# Fitting a minibinder to a Thermobacillus NIPSNAP domain

The binder covers a surface of helices, loops and strand residues on a NIPSNAP domain-containing protein from Thermobacillus, where nonpolar side chains mix with charged ones. All structures and binding outcomes here are computer predictions, not measurements.

Target sequence: MFICFAEYRIAEENRERYLELMARLRPSYPMVYLYEGTDQPGLFVEVWEAGTREEAERLRAMRLAPDSPWNPVNRLASGTVRMWMFHSV

Starting 91-residue binder: GLKFKYGEIEVEIRFLPEEKTYDIILPGKNVILELASNPESLRNMLPIFEGMLKYPEYSKMSPKRKKEYVEMQKGKIEALKLILEHAEANQ

This is the structural model for those sequences.
Amino acid sequence: MFICFAEYRIAEENRERYLELMARLRPSYPMVYLYEGTDQPGLFVEVWEAGTREEAERLRAMRLAPDSPWNPVNRLASGTVRMWMFHSV
Amino acid sequence: GLKFKYGEIEVEIRFLPEEKTYDIILPGKNVILELASNPESLRNMLPIFEGMLKYPEYSKMSPKRKKEYVEMQKGKIEALKLILEHAEANQ
């Protein structure tokens, strides 16, 4: 099992727009799990599940591409969205 | 735009030249996917969509939801292949 992990902040004035955007995107990407910091409002985490390293690499590359369907999310985030890969141990 | 069925899944493709996108629409599933129209972006999305067919192998979805997901995902893949043919023909 592999995951891709991204963490970023969404300013309060962008919160509603962000959540509406995520509600439209996530039905097409059921391997994505979204979390907000329980004690850190506006801090969001995406966890993307993948079965192989190659799939995780492809999903990460797609998620971060300039022409990604997810690029509108990047424009709402504070700073540059980065994504790291992890595997189960 | 072009409309077809994949199994029970209704599929519509729209080309929006002013927005430079293709949309894949699955009205029975409330799905709208917007894809950049350039052929390289579309070619890069194909292995992504095909790889997503493997999600049921490691998901916790019920067998019924897995079957519904696979049919939906195959419909999206068929639409993307038609889109790519159209985009490459008009390059």

Swaps are always in the binder, and the residues they contact belong to the target. Each design builds on the best design so far and is compared with it.

## The loop, helix 1 and strand 4

The first design makes Lys60→Arg, at a loop position with no steady target contact. Predicted binding after this swap is stronger, and Arg60 is carried forward. The arginine makes no lasting contact either, so the contacts leave the gain unexplained.

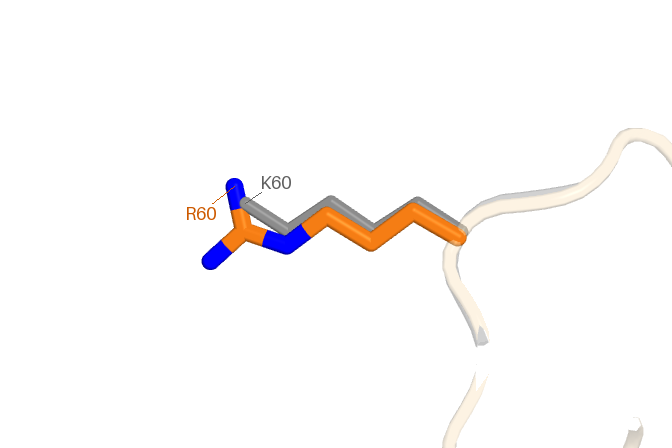
Lys60→Arg, with no target residue near enough to draw; close-ups show old side chains in gray, new ones in orange and target residues in blue. The close-ups each come from a single predicted structure, whose polar contacts are dashed; the discussion ignores those that don't recur across predictions.

Next come Met45→Phe and Tyr58→Gln, in helix 1. Met45 rests on the target's Met62 and Pro69, while Tyr58 covers Met1 and Glu49 through Gly51 and hydrogen-bonds to Glu55. The pair is a large predicted setback. Phe45 broadens its contacts, but Gln58 keeps only Gly51. Losing the ring's coverage may matter, though the two swaps cannot be separated.

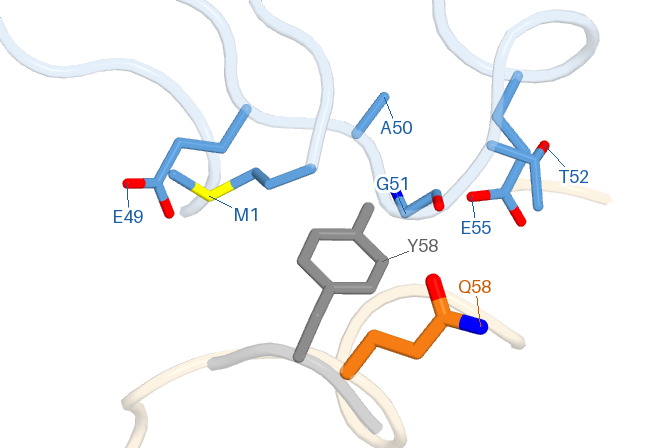
Tyr58→Gln beside the target's Met1, Glu49, Ala50, Gly51, Thr52 and Glu55.

Ile32→Ala and Leu35→Lys alter strand 4 residues that graze Arg24 and Pro69, respectively. With them, the binder is predicted to hold the target less firmly. Ala32 brushes Ser28, Lys35 finds no steady partner, and the binder's Tyr55 loses its hydrogen bond to Tyr33. The old side chains may help position the binder.

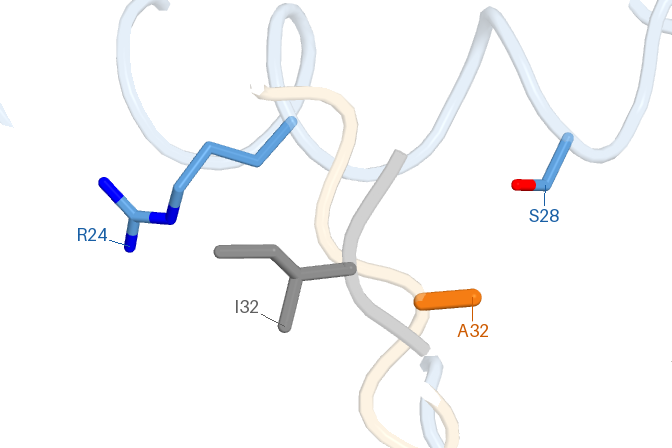
Ile32→Ala near the target's Arg24 and Ser28.

Leu35→Ala is paired with Tyr55→Phe. Leu35 skims Pro69; Tyr55 lies against Pro30 and Met31, hydrogen-bonding to the Pro30 backbone and to Tyr33. Modelled binding suffers badly. Ala35 loses contact, Phe55 keeps the packing without the hydrogen bonds, and the binder shifts. The missing hydroxyl is one plausible cause.

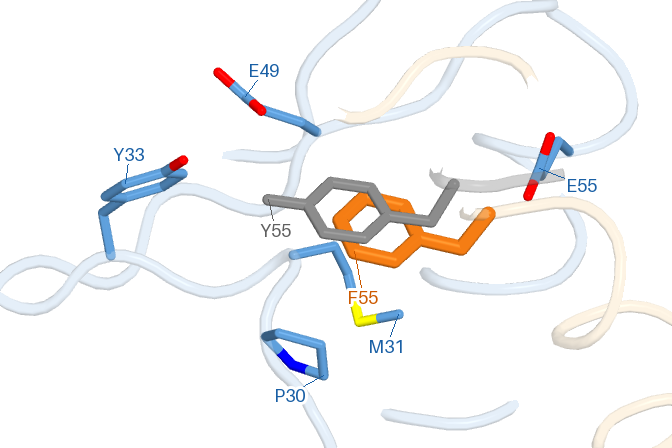
Tyr55→Phe among the target's Pro30, Met31, Tyr33, Glu49 and Glu55.

Leu35→Pro and Tyr55→Arg replace the same residues, beside Pro69 and the Pro30–Tyr33 stretch. If these swaps were made, binding would probably be severely compromised. No reliable bound arrangement emerges. Proline could disrupt the strand, and flexible, charged arginine may substitute poorly for a ring.

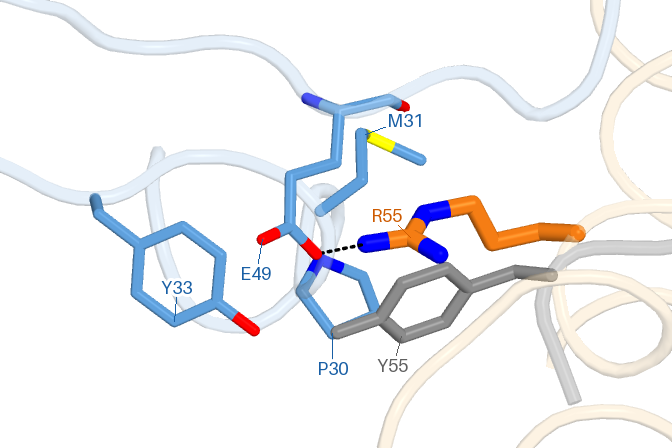
Tyr55→Arg with the target's Pro30, Met31, Tyr33 and Glu49.

Glu34→Phe replaces a salt bridge partner of Arg24, and Tyr58→Arg replaces the ring spanning Met1, Glu49 through Gly51, and Glu55. Predicted binding is weaker. Phe34 meets Leu21 and Pro72, while Arg58 touches Gly51 and forms a salt bridge with Glu55. These apparently fail to repay the lost contacts.

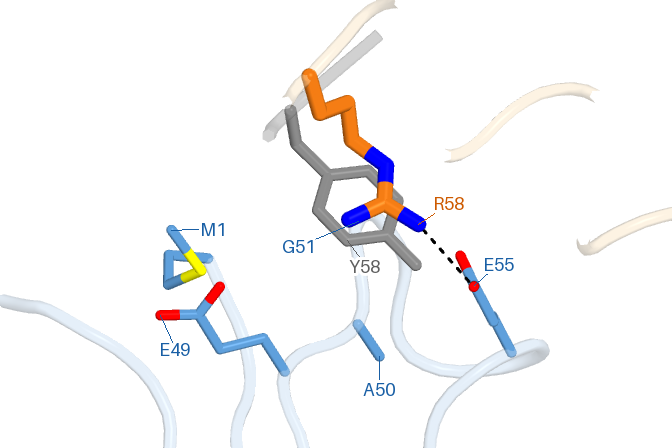
Tyr58→Arg facing the target's Met1, Glu49, Ala50, Gly51 and Glu55.

In Pro47→Tyr and Tyr55→Trp, the old proline lightly touches the target's Arg58, and the old tyrosine sits on Pro30 and Met31. Together they are a major setback for computed binding. Tyr47 hydrogen-bonds to that arginine, but Trp55 keeps only the packing, and the binder's Tyr58 loses Met1 and Glu49. The larger ring may fit poorly.

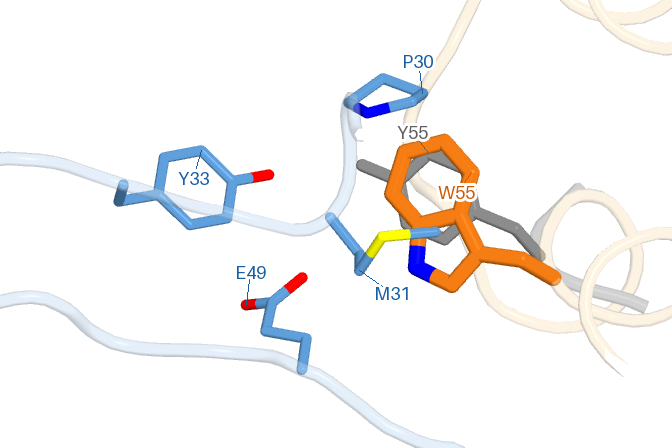
Tyr55→Trp beside the target's Pro30, Met31, Tyr33 and Glu49.

## Around the target's Ser28 to Met31

Leu33→Ala shortens a side chain resting on Ser28 and Tyr29, while Tyr69→Pro replaces a helix 2 contact with Pro30. The binder is predicted to hold the target far less firmly. It shifts, Ala33 only grazes the target's Pro69, and the new proline has no steady contact. Lost nonpolar bulk or a distorted helix could be responsible.

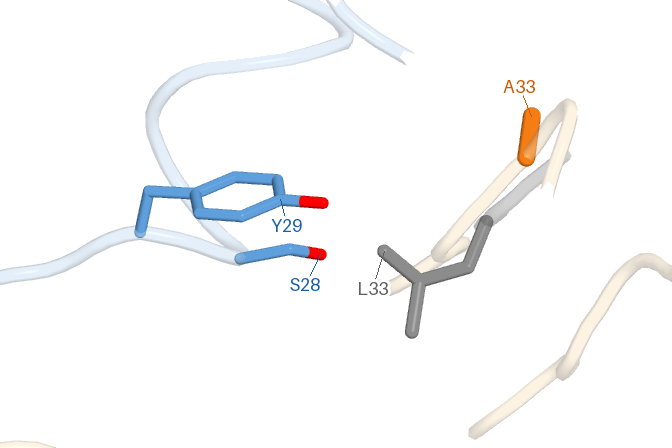
Leu33→Ala next to the target's Ser28 and Tyr29.

Tyr55→Arg and Tyr58→Ser replace both rings covering the patch from Pro30 to Glu55. Predicted binding suffers greatly, and the binder cannot be placed with confidence. The rings' combined packing and hydrogen bonding likely help anchor helix 1.

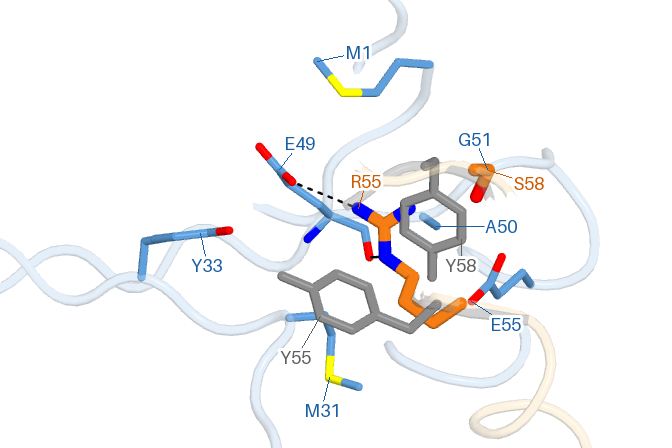
Tyr55→Arg and Tyr58→Ser with the target's Met1, Met31, Tyr33, Glu49, Ala50, Gly51 and Glu55.

Ile32→Tyr changes a slight contact with Arg24, and Tyr69→Val changes a residue lying on Pro30. With these swaps, binding would probably be improved, and both are carried forward. Tyr32 brushes Arg24 and Ser28, Val69 retains Pro30, and the binder's Ala36 and Asn38 reach Asp67, although some helix 1 contacts lapse. Compact valine may let the binder settle differently, but neither swap is isolated.

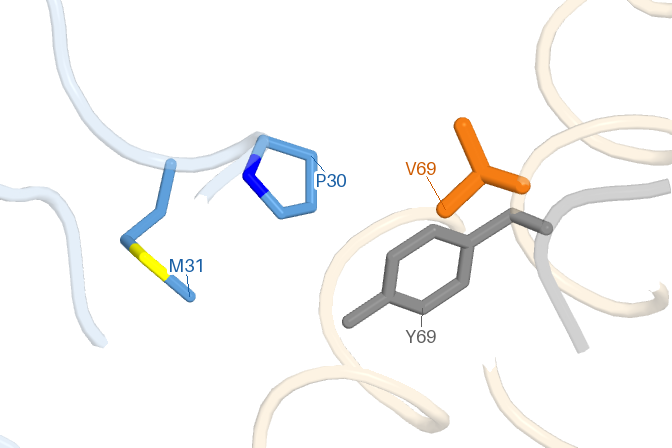
Tyr69→Val by the target's Pro30 and Met31.

Met52→His and Tyr58→Asp follow. Met52 nestles against Tyr29 and Met31; Tyr58 now contacts Met1, Ala50, Gly51 and Glu55. Computed binding after the swaps is weaker. His52 gains Leu59 and hydrogen bonds to Glu55 and the Glu49 backbone, but leaves Tyr29. Asp58 touches only Met1, and the binder's Tyr55 loses its bonds to Tyr33 and Glu49. A negative charge may be unwelcome near these glutamates.

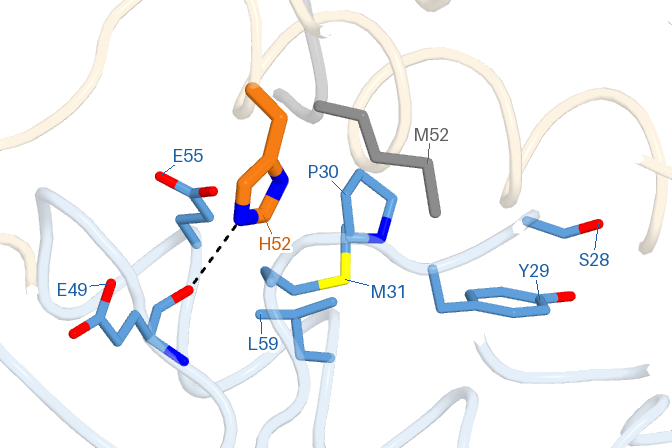
Met52→His among the target's Ser28, Tyr29, Pro30, Met31, Glu49, Glu55 and Leu59.

Gln73→Leu and Lys76→Leu lie in helix 2, where Gln73 skims Ser28 and Pro30 and Lys76 hydrogen-bonds to the Ser28 backbone. The pair is a predicted improvement and joins the best design so far. Leu73 grazes Pro30, Leu76 leans on Ser28, and the binder's Phe49 and Met72 gain Tyr29 and Ser28, respectively. A more nonpolar face seems to outweigh the lost hydrogen bonds, including one from Asn38 to Asp67.

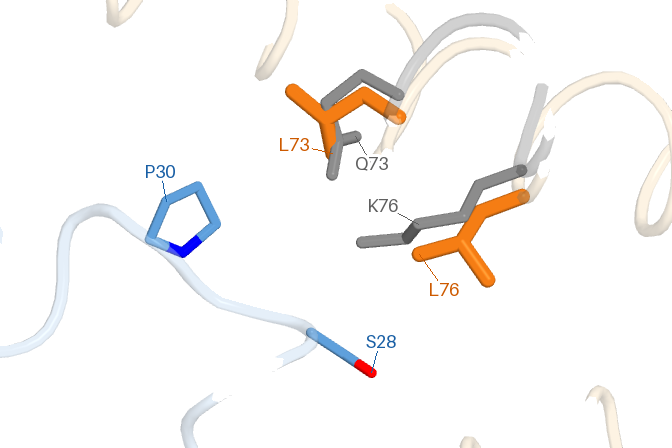
Lys76→Leu and Gln73→Leu near the target's Ser28 and Pro30.

## The Tyr29 and Met31 patch and its surroundings

Met52→Gln, on its own, replaces the side chain resting against Tyr29 and Met31. The binder is expected to hold the target less firmly. Gln52 keeps Met31 but loses Tyr29. Since the two side chains are similar in length, the polar amide is the likely problem.

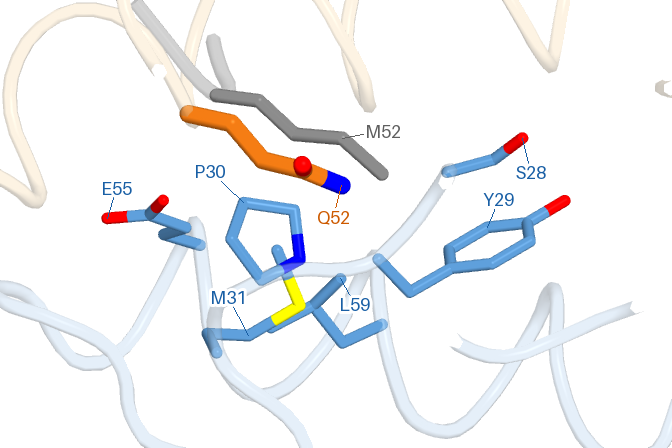
Met52→Gln with the target's Ser28, Tyr29, Pro30, Met31, Glu55 and Leu59.

Asn30→Pro changes a strand 4 residue in light contact with Pro27. Modelled binding suffers heavily. The binder moves, and its new proline just reaches Arg24. Proline restricts the backbone and lacks an amide hydrogen, so it may distort the strand.

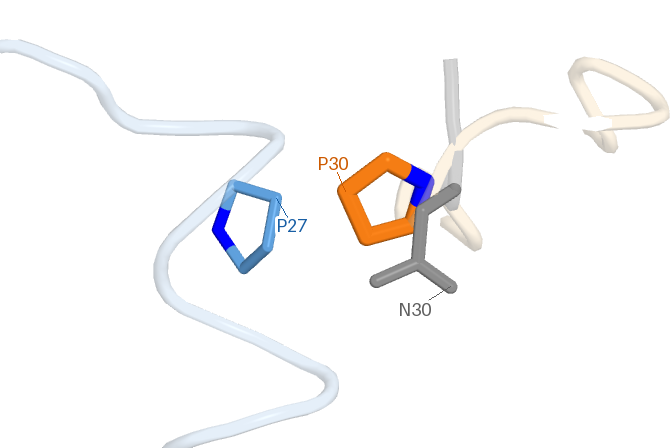
Asn30→Pro beside the target's Pro27.

Met52→Glu returns to the contact with Tyr29 and Met31. If it were made, binding would probably be severely compromised. No dependable complex is predicted. Burying a charge here, near the target's Glu49 and Glu55, plausibly costs more than burying glutamine's neutral amide.

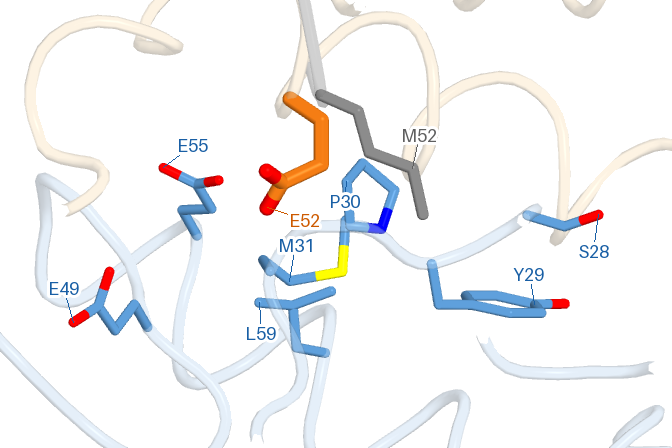
Met52→Glu amid the target's Ser28, Tyr29, Pro30, Met31, Glu49, Glu55 and Leu59.

Val69→Tyr and Leu73→Gln restore the starting residues at positions that touch Pro30, the latter only lightly. Predicted binding is much weaker. Tyr69 still meets Pro30 and Gln73 grazes Ser28, but the binder's Leu33 and Phe49 both lose Tyr29. This suggests that valine, leucine or both help seat the neighbouring side chains.

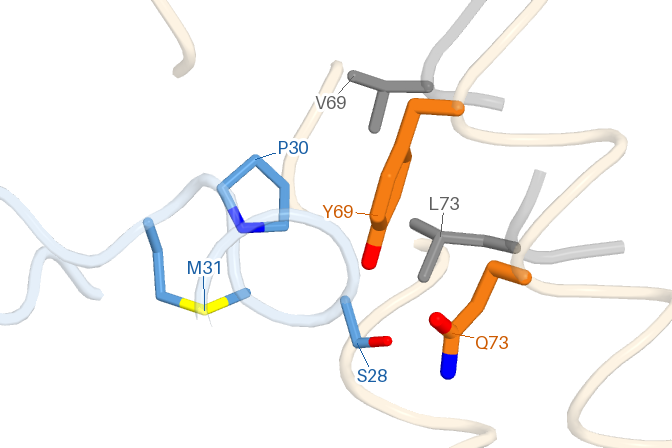
Val69→Tyr and Leu73→Gln around the target's Ser28, Pro30 and Met31.

Asn44→Leu, at a position without steady target contact, accompanies Met52→Gln at Tyr29 and Met31. The combination is a large predicted setback. Leu44 finds no partner, Gln52 again keeps only Met31, and the binder's Met72 loses Ser28. The drop exceeds that for Gln52 alone, so Leu44 probably adds an indirect cost.

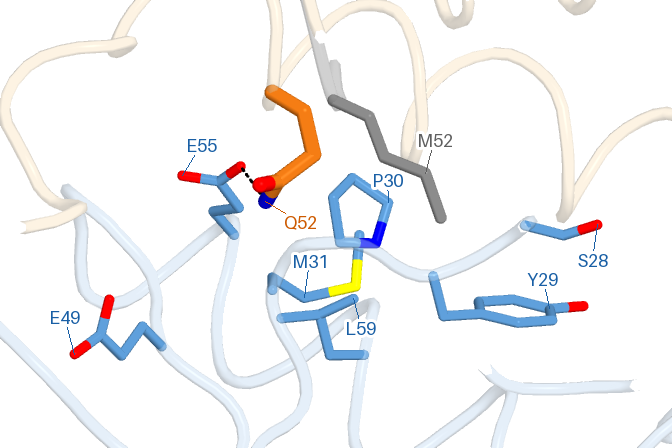
Met52→Gln near the target's Ser28, Tyr29, Pro30, Met31, Glu49, Glu55 and Leu59.

Asn30→Pro and Met52→Gln together alter the light contact with Pro27 and the packing against Tyr29 and Met31. The binder is predicted to hold the target far less firmly, and its placement becomes uncertain. Each swap is unfavorable alone, and a distorted strand may compound the poorer packing.

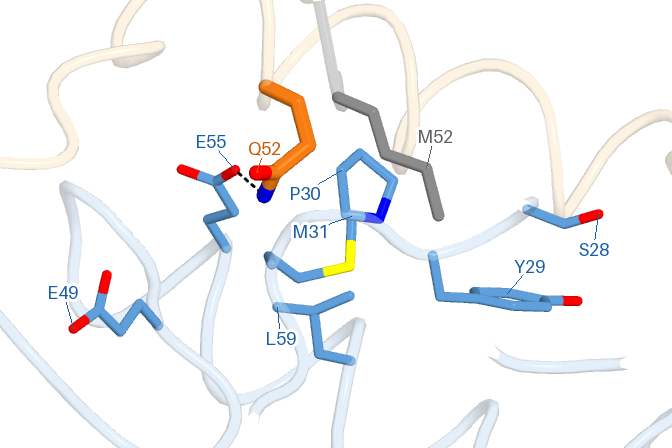
Met52→Gln shown against the target's Ser28, Tyr29, Pro30, Met31, Glu49, Glu55 and Leu59.

## The whole interface

The best design overall carries Ile32→Tyr, Lys60→Arg, Tyr69→Val, Gln73→Leu and Lys76→Leu. Its interface is confidently modelled, and its predicted binding is far better than that of the starting binder.

Final sequence: GLKFKYGEIEVEIRFLPEEKTYDIILPGKNVYLELASNPESLRNMLPIFEGMLKYPEYSRMSPKRKKEVVEMLKGLIEALKLILEHAEANQ

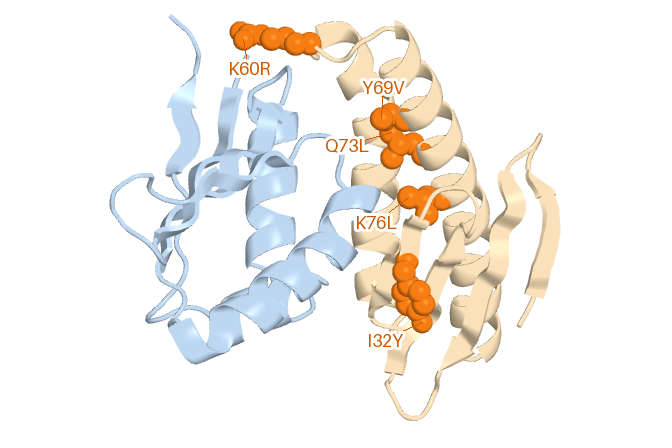
The final complex, with the target in pale blue, the binder in pale orange and side chains that differ from the start as orange spheres.

The predictions favor a nonpolar surface around the target's Ser28 to Met31, supplied by the binder's Leu33, Phe49, Met52, Val69, Met72 and Leu76, with Leu73 at the edge. The evidence is most direct at position 52, where methionine outperforms both glutamine and glutamate.

They also favor tyrosines at binder positions 55 and 58, although these are only ever replaced alongside another swap. Tyr55 lies over Pro30 and Met31 and hydrogen-bonds to Tyr33 and Glu49, while Tyr58 covers Ala50 and Gly51. Further along, the binder's Met45 and Ile48 cover the target's Met62, and Ser41 hydrogen-bonds to Asp67.

The changes to avoid, by these predictions, are polar or charged side chains at binder position 52, loss of either helix 1 tyrosine, proline at position 30, and a joint return to tyrosine and glutamine at positions 69 and 73.